The target is an Immunity protein 35 domain-containing protein from Actinomycetes, possibly a single domain of it, with the sequence: MLTEDEARGLVLKELAQPAREMNLDHAISRVETVSFGWVFYWCARQDIGRPAGRRPTLGGNGPFLVDRENGRLIRTATSKPVAQQITDYERRLRHEAHARNAAAKHAVQQ

The binder is a nanobody that starts as: QVQLVESGGGLVQAGGSLRLSCAASGITDSLLIMAWYRQDPGKQRALVARIIRDFLKSYDDSVKGRFTISRDNAKNTVHLQMNSLKPEDTAVYYCNAKDGSTNADYWGQGTQVTVSS

Structure prediction before any mutation:
């Protein structure tokens, strides 16, 4: 399984290319632990510590989901709540686990 | 499906070096994590080194500075360069890969490393 530091490294790699292209410095602003791994929120570095109510430099920057088991990195869409996208990914994992178990059971019985 | 085949194990004197190789075959396009594990008799497999994609490397504390994991540009082969080997490094070493598309785990057959004093 990944560590949080490894997951952070994956997210920072993803943030580096857009930051250079936009001539902006991107930073991770908050990390939440979830059942499958982490949620990494990010912003322009100059927005770190920004007072509530002040307009951020970037809009529409969905957080990243990182799966600790497989290293998947998912950039969330801005068209859905983050909580829903977390739930959607948890459902995907349950479906994949059921499919693997069914395939393994079929292979043994043949 | 993915098959992993280890090679490069053997007998070496303490202070020597070995290079383990793991060749992945089959549908390998989405192997996001590749790793080396070791197993001592009667124990669970323990992580030795991991490479995520082709750049994020991590190591067990006992091997830092002595072992180096690497992955080639095709991402089908992973290596473990084992330097300054000690008798305590004696174990069966297994290659492991995690498929990001299917969330499946794959294991190789293992290769014996024996370090004599």
């Amino acid at each position: 399984m990944l560590t949080e530091d490894e997951a952070r490294g994956l997210v920072l790699k993803e943030l580096a290319q857009p930051a250079r292209e936009m001539n902006l410095d991107h930073a991770i602003s908050r990390v939440e632990t979830v059942s499958f791994g982490w949620v990494f929120y990010w912003c322009a570095r100059q927005d770190i510590g920004r007072p509530a109510g002040r307009r951020p430099t970037l809009g529409g920057n969905g957080p990243f989901l990182v799966d600790r088991e497989n290293g998947r990195l998912i950039r969330t869409a801005t068209s859905k709540p983050v909580a829903q996208q977390i739930t959607d990914y948890e459902r995907r994992l349950r479906h994949e686990a059921h499919a693997r178990n069914a395939a393994a059971k079929h292979a043994v019985q043949q | 499906q993915v098959q992993l085949v280890e090679s490069g194990g053997g007998l070496v004197q303490a202070g020597g070096s070995l290079r383990l190789s793991c060749a992945a075959s089959g549908i390998t396009d989405s192997l996001l994590i590749m790793a080396w594990y070791r197993q001592d008799p009667g124990k669970q497999r323990a992580l030795v080194a991991r490479i995520i994609r082709d750049f994020l490397k991590s190591y067990d504390d006992s091997v830092k500075g002595r072992f180096t994991i690497s992955r080639d540009n095709a991402k089908n082969t992973v290596h473990l360069q084992m330097n300054s080997l000690k008798p305590e490094d004696t174990a069966v070493y297994y290659c492991n890969a995690k498929d990001g598309s299917t969330n499946a785990d794959y294991w190789g057959q293992g290769t014996q490393v024996t370090v004599s004093s």

The site on the target joins the N-terminus (Met1, Leu2) and the helix after it (Glu6, Gly9, Leu10, Lys13) to a loop and strand (Glu69 to Arg72) and a later helix carrying Arg100. The nanobody's CDR2 loop covers the N-terminal portion, while CDR1 and CDR3 gather around target Asn70 and Arg72. Numbering runs sequentially along each chain.

The structures and binding effects described here, however plausible, are computed predictions rather than measurements. Each step is compared with the parent sequence, meaning the best design so far, and its swaps are dropped unless they improve on it.

Binder Ile33, in CDR1, rests against target Leu2 and Asn70. Where does I33P stand relative to the parent sequence in predicted binding? Far behind, with no reliable placement on the target. Proline restricts the backbone and lacks an amide hydrogen, so it may distort the end of CDR1 as well as losing isoleucine's packing.

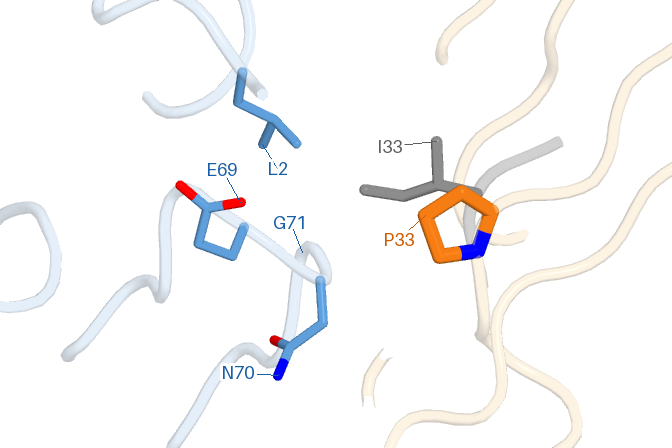
The I33P swap, with the old side chain gray, the new one orange, and target Leu2, Glu69, Asn70 and Gly71 blue. In every panel, a dashed line is a polar contact in that particular model; the discussion ignores those that don't recur across predictions.

In CDR2, binder Phe55 lies against target Leu10 and Lys13. Is F55L expected to hold the target more firmly? No, less firmly, and the bound arrangement becomes uncertain. Leucine is still hydrophobic, but probably cannot cover Leu10 and the carbon chain of Lys13 as a broad ring does.

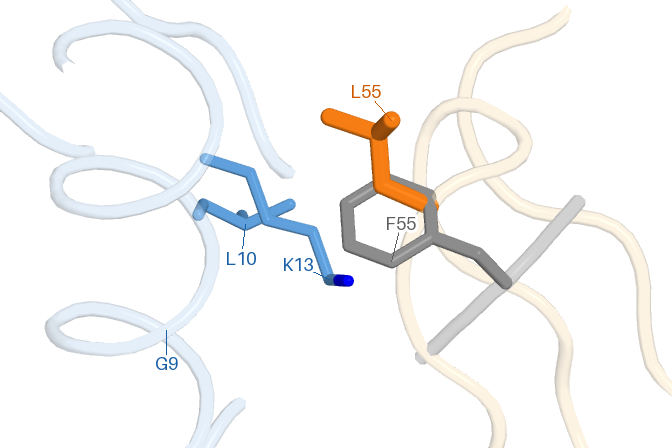
F55L beside target Gly9, Leu10 and Lys13.

Binder Leu56 sits on the same helix, over target Glu6, Gly9 and Leu10. Is L56K bad news for modelled binding? Yes, and no dependable complex emerges. Although lysine might seem a good partner for Glu6, partly burying its charge probably costs more than the attraction returns.

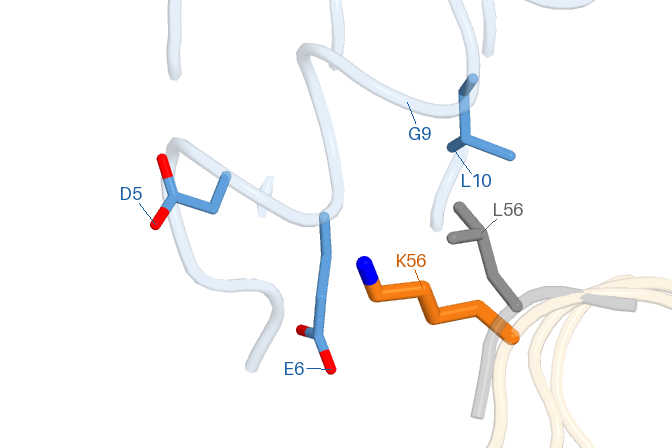
L56K with target Asp5, Glu6, Gly9 and Leu10.

Binder Ser58 hydrogen-bonds to target Glu6. Where do the predictions put S58Y? Behind the parent sequence, with its position on the target unresolved. Tyrosine keeps a hydroxyl but carries it much farther out, likely too far to make the same bond.

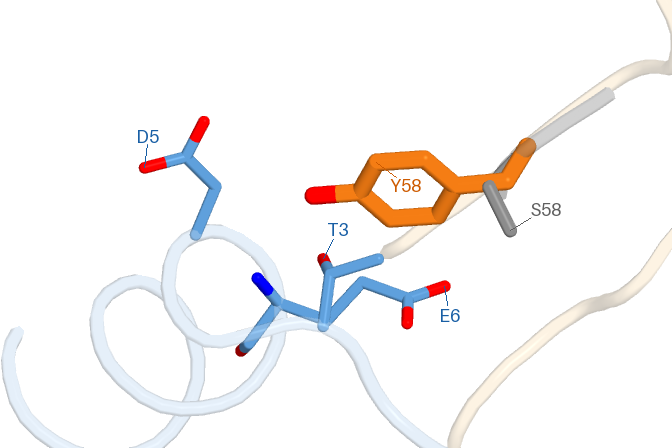
S58Y near target Thr3, Asp5 and Glu6.

In CDR3, binder Ala104 only grazes target Arg100. Does A104G leave the target bound more firmly in the model? Yes, more firmly, and the swap joins the parent sequence. Gly104 has no lasting contact with the target, so its contacts do not explain the gain. Glycine's backbone freedom may help the loop settle.

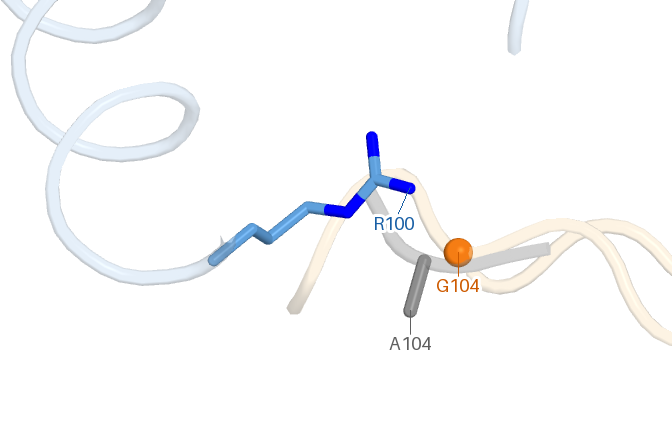
A104G next to target Arg100.

One step combines F55N, S58I and K98H. Binder Phe55 covers target Leu10 and Lys13, Ser58 bonds to Glu6, and Lys98 now just brushes Glu69. Is the trio bad news for predicted binding? Yes, very bad, leaving no trustworthy complex. Losing the ring may contribute, as with F55L, but the effects cannot be separated.

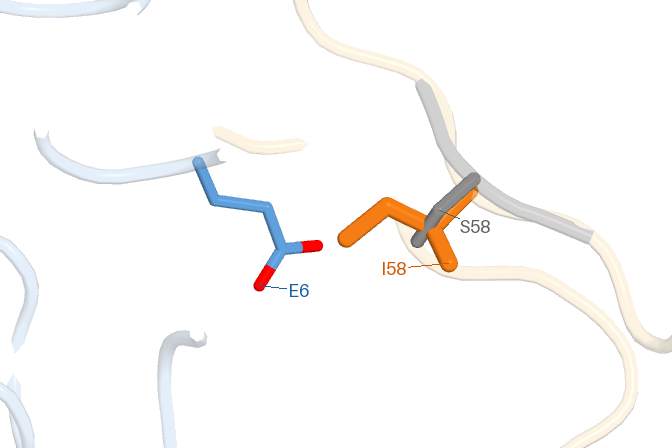
S58I by target Glu6, with the variant overlaid on the parent's pose.

Binder Arg50 forms a salt bridge with target Glu6 and a hydrogen bond to the Met1 backbone. Binder Phe55 meets target Leu10 and Lys13, and binder Gly100 bonds through its backbone to target Arg72. Where does a variant with R50Y, F55D and G100Y stand in computed binding? Far behind, without a settled placement. A lost charge pair, a charge on a hydrophobic patch and a crowded loop are all plausible causes.

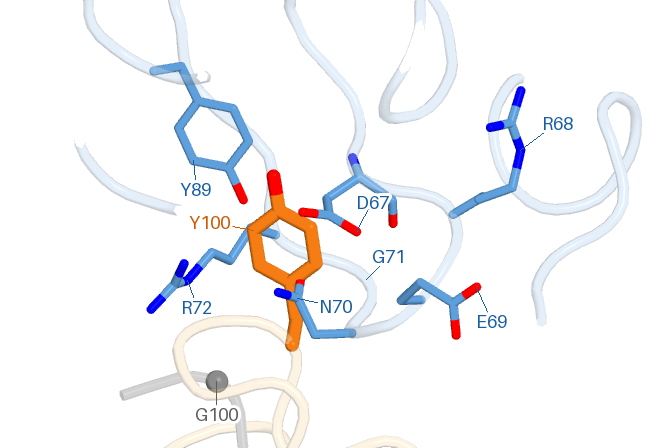
G100Y, overlaid on the parent's pose, among target Asp67 to Arg72 and Tyr89.

F55L, S58G and G100V alter the binder residues that meet target Leu10 and Lys13, Glu6, and Arg72, respectively. Are they together predicted to tighten the hold? No, it is much looser, and the docking is uncertain. F55L alone costs less in an earlier parent, which suggests that at least one of the other swaps adds harm.

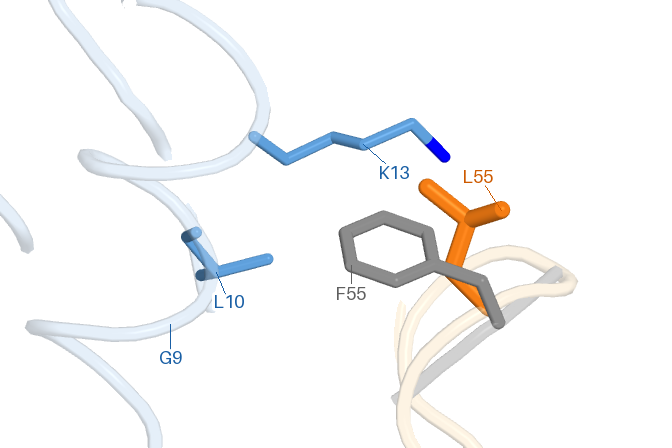
F55L, overlaid on the parent's pose, with target Gly9, Leu10 and Lys13.

Binder Gly100 reaches target Arg72 through a backbone hydrogen bond. Is G100W, on its own, bad news for modelled binding? Yes, very bad, and no clear binding mode remains. The loop probably needs either glycine's unusual backbone angles or a close approach that leaves no room for a large ring.

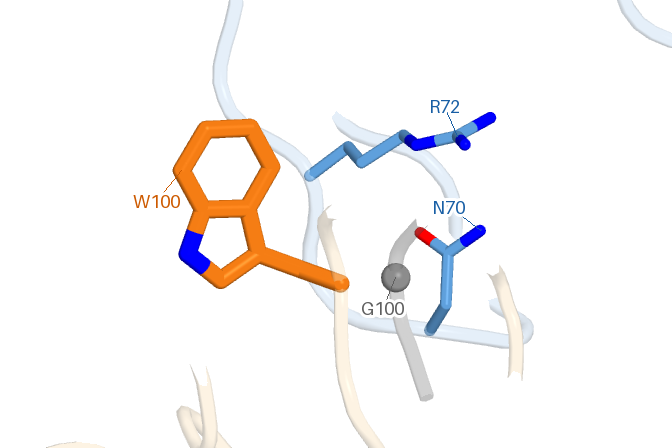
G100W beside target Asn70 and Arg72.

Binder Leu56 now leans on target Glu6 and Leu10. Where does L56P fall in predicted binding? Far behind the parent sequence, with no convincing fit. Proline has less reach than leucine and may also bend CDR2 out of shape, disturbing its neighbours.

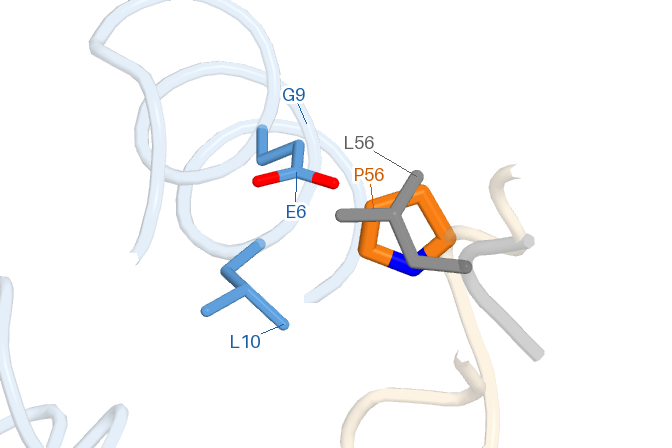
L56P facing target Glu6, Gly9 and Leu10.

The backbone of binder Ser101 also hydrogen-bonds to target Arg72. Does S101V give a firmer computed grip? No, a weaker one. Val101 keeps the bond, and binder Arg53 even gains contact with target Leu10, so the contacts leave the loss unexplained. A branched, nonpolar side chain may simply suit this loop less well.

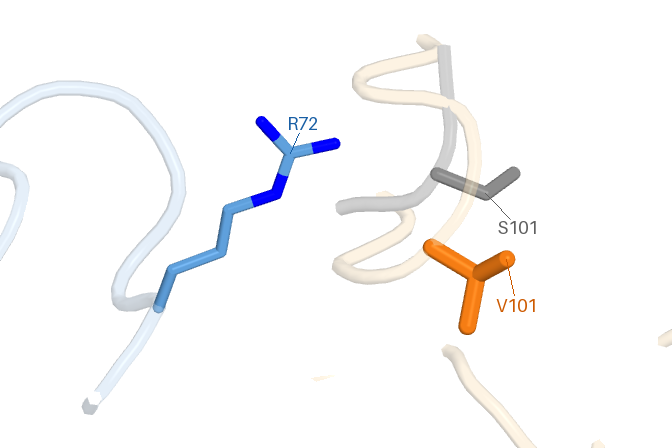
S101V next to target Arg72.

Binder Ile33 nestles against target Leu2 and Asn70, and I33V shortens it by one carbon. Is that bad news for predicted binding? Yes, it is. Val33 only skims both residues, suggesting that isoleucine's extra length fills useful space.

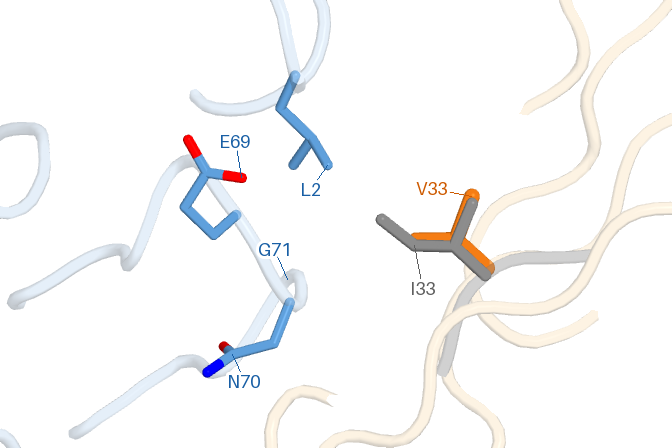
I33V with target Leu2, Glu69, Asn70 and Gly71.

In CDR3, binder Ser101 and Asn103 bond through their backbones to target Arg72 and Arg100, respectively, while Thr102 lightly touches both arginines. Where do S101M, T102S and N103M together leave modelled binding? Far behind, with no reliable complex. Long, nonpolar methionines may be ill suited to this polar surface, though no single swap can be blamed.

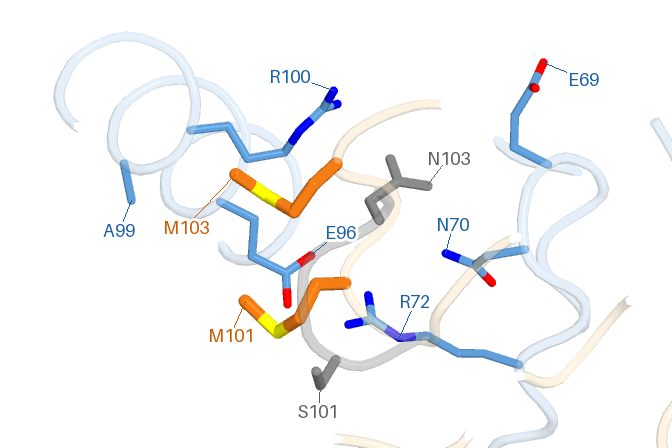
N103M and S101M, overlaid on the parent's pose, near target Asn70, Arg72, Glu96 and Arg100.

In CDR1, binder Leu32 lies against target Arg72. Is L32N expected to bind the target more firmly? Yes, much more firmly, and it is carried forward. Asn32 hydrogen-bonds to the backbone of target Asn70 and sits against Gly71, so its amide likely satisfies exposed backbone as leucine cannot. Elsewhere, binder Arg53 gains contact with target Leu10, binder Asp54 a salt bridge with target Lys13, and binder Asn103 contact with target Asn70. Binder Ser58 loses its bond to target Glu6.

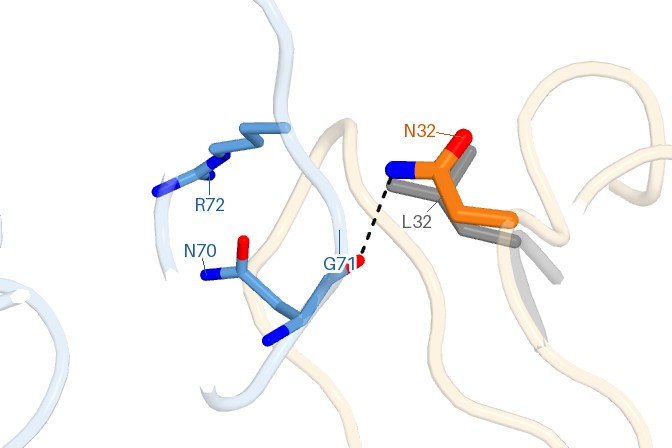
L32N beside target Asn70, Gly71 and Arg72.

Binder Leu56 covers target Glu6, Gly9 and Leu10, binder Asp99 has no stable partner on the target, and binder Thr102 grazes target Arg72 and Glu96. Are L56M, D99S and T102D together bad news for predicted binding? No, they are good news, and all three enter the parent sequence. Met56 covers the same patch, Ser99 brushes target Asn70, and Asp102 lightly touches target Arg72, Glu96 and Arg100, while binder Ser101 loses its bond to Arg72. Flexible methionine may fit the helix better, and aspartate may benefit from the nearby arginines, but neither effect is isolated.

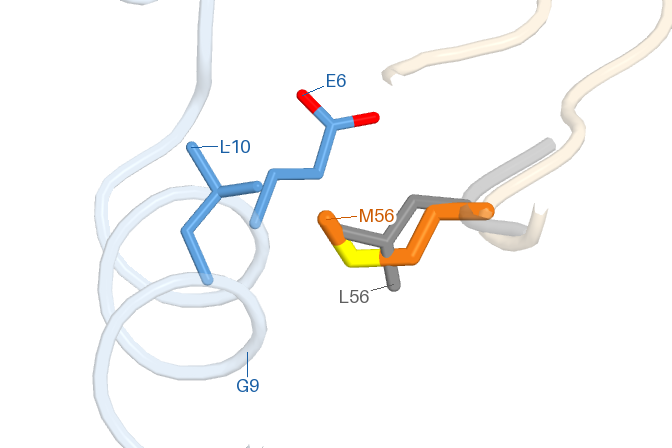
L56M facing target Glu6, Gly9 and Leu10.

Binder Asn32 now bonds to the backbone of target Asn70 and Gly71, and binder Ile33 still meets target Leu2 and Asn70. Binder Asn103 bonds to target Asn70, rests on Glu96 and reaches Arg100 through its own backbone. Where does a variant with N32D, I33V and N103D stand in computed binding? Far behind, with its placement in doubt. I33V is already unfavorable alone, and the aspartates may add to the cost, since their side chains cannot donate hydrogen bonds and bring negative charge near target Glu69 and Glu96.

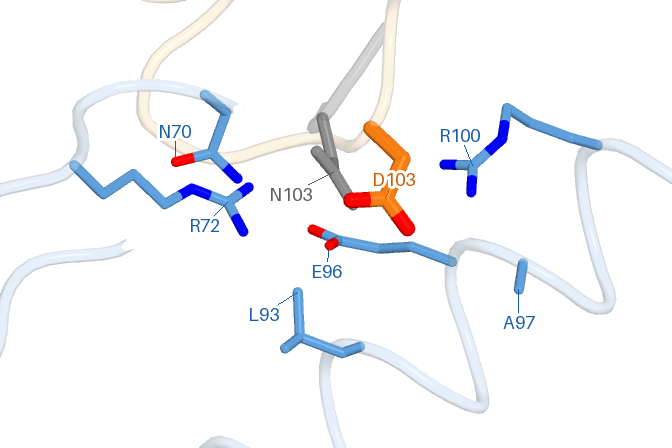
N103D, overlaid on the parent's pose, near target Asn70, Arg72, Glu96 and Arg100.

N103H changes only the binder asparagine that links target Asn70, Glu96 and Arg100. Is the predicted hold any firmer? No, it is less firm. His103 instead hydrogen-bonds to target Asp67 and lies against Glu69, Leu93 and Glu96, while the backbone of binder Ser99 gains a bond to target Asn70. These new contacts apparently do not repay the loss of asparagine's bonds to Asn70 and Arg100.

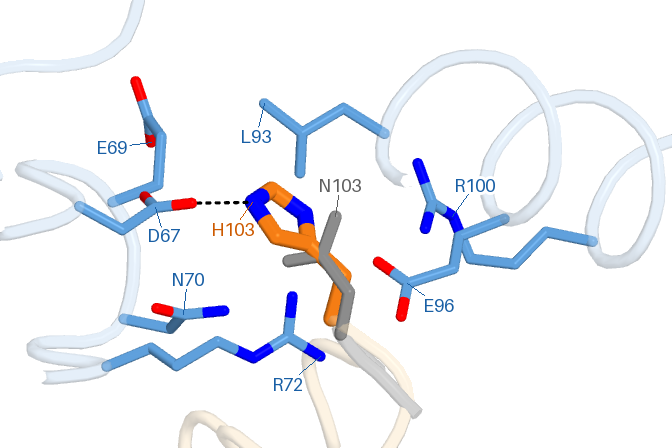
N103H among target Asp67, Glu69, Asn70, Leu93, Glu96 and Arg100.

The best design overall carries L32N, L56M, D99S, T102D and A104G. It is predicted to bind far better than the starting nanobody, with a confidently modelled interface, and its sequence is: QVQLVESGGGLVQAGGSLRLSCAASGITDSLNIMAWYRQDPGKQRALVARIIRDFMKSYDDSVKGRFTISRDNAKNTVHLQMNSLKPEDTAVYYCNAKSGSDNGDYWGQGTQVTVSS

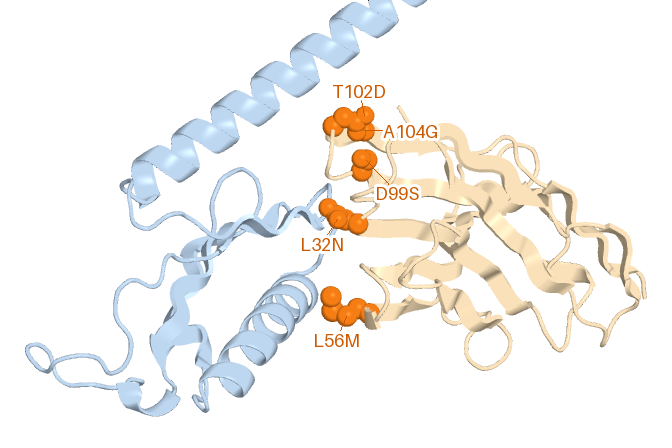
The final complex, with the target pale blue, the binder pale orange and the side chains that differ from the start as orange spheres.

Along the target's N-terminal helix, the predictions favor a hydrophobic CDR2 surface: an aromatic ring at binder position 55 and a nonpolar chain such as methionine or leucine at 56. Binder Ile52 and Arg53 add packing against target Leu10, and binder Arg50 pairs with target Glu6, although none of these three is tested alone.

Around target Asn70, they favor compact hydrogen-bonding groups beside snug packing. Asparagine at binder position 32 gives the clearest gain, isoleucine at 33 fares better than valine or proline, and asparagine at 103 fares better than histidine. CDR3 does best with glycine at 100 and 104 and serine at 101, while Ser99 and Asp102 are supported only in combination with Met56.

The predicted liabilities in the binder are proline at 33 or 56, lysine at 56, loss of the ring at 55, large aromatics at 58 or 100, and valine at 101. Aspartates at 32 and 103 and methionines at 101 and 103 also look best avoided, though that evidence comes only from combined swaps.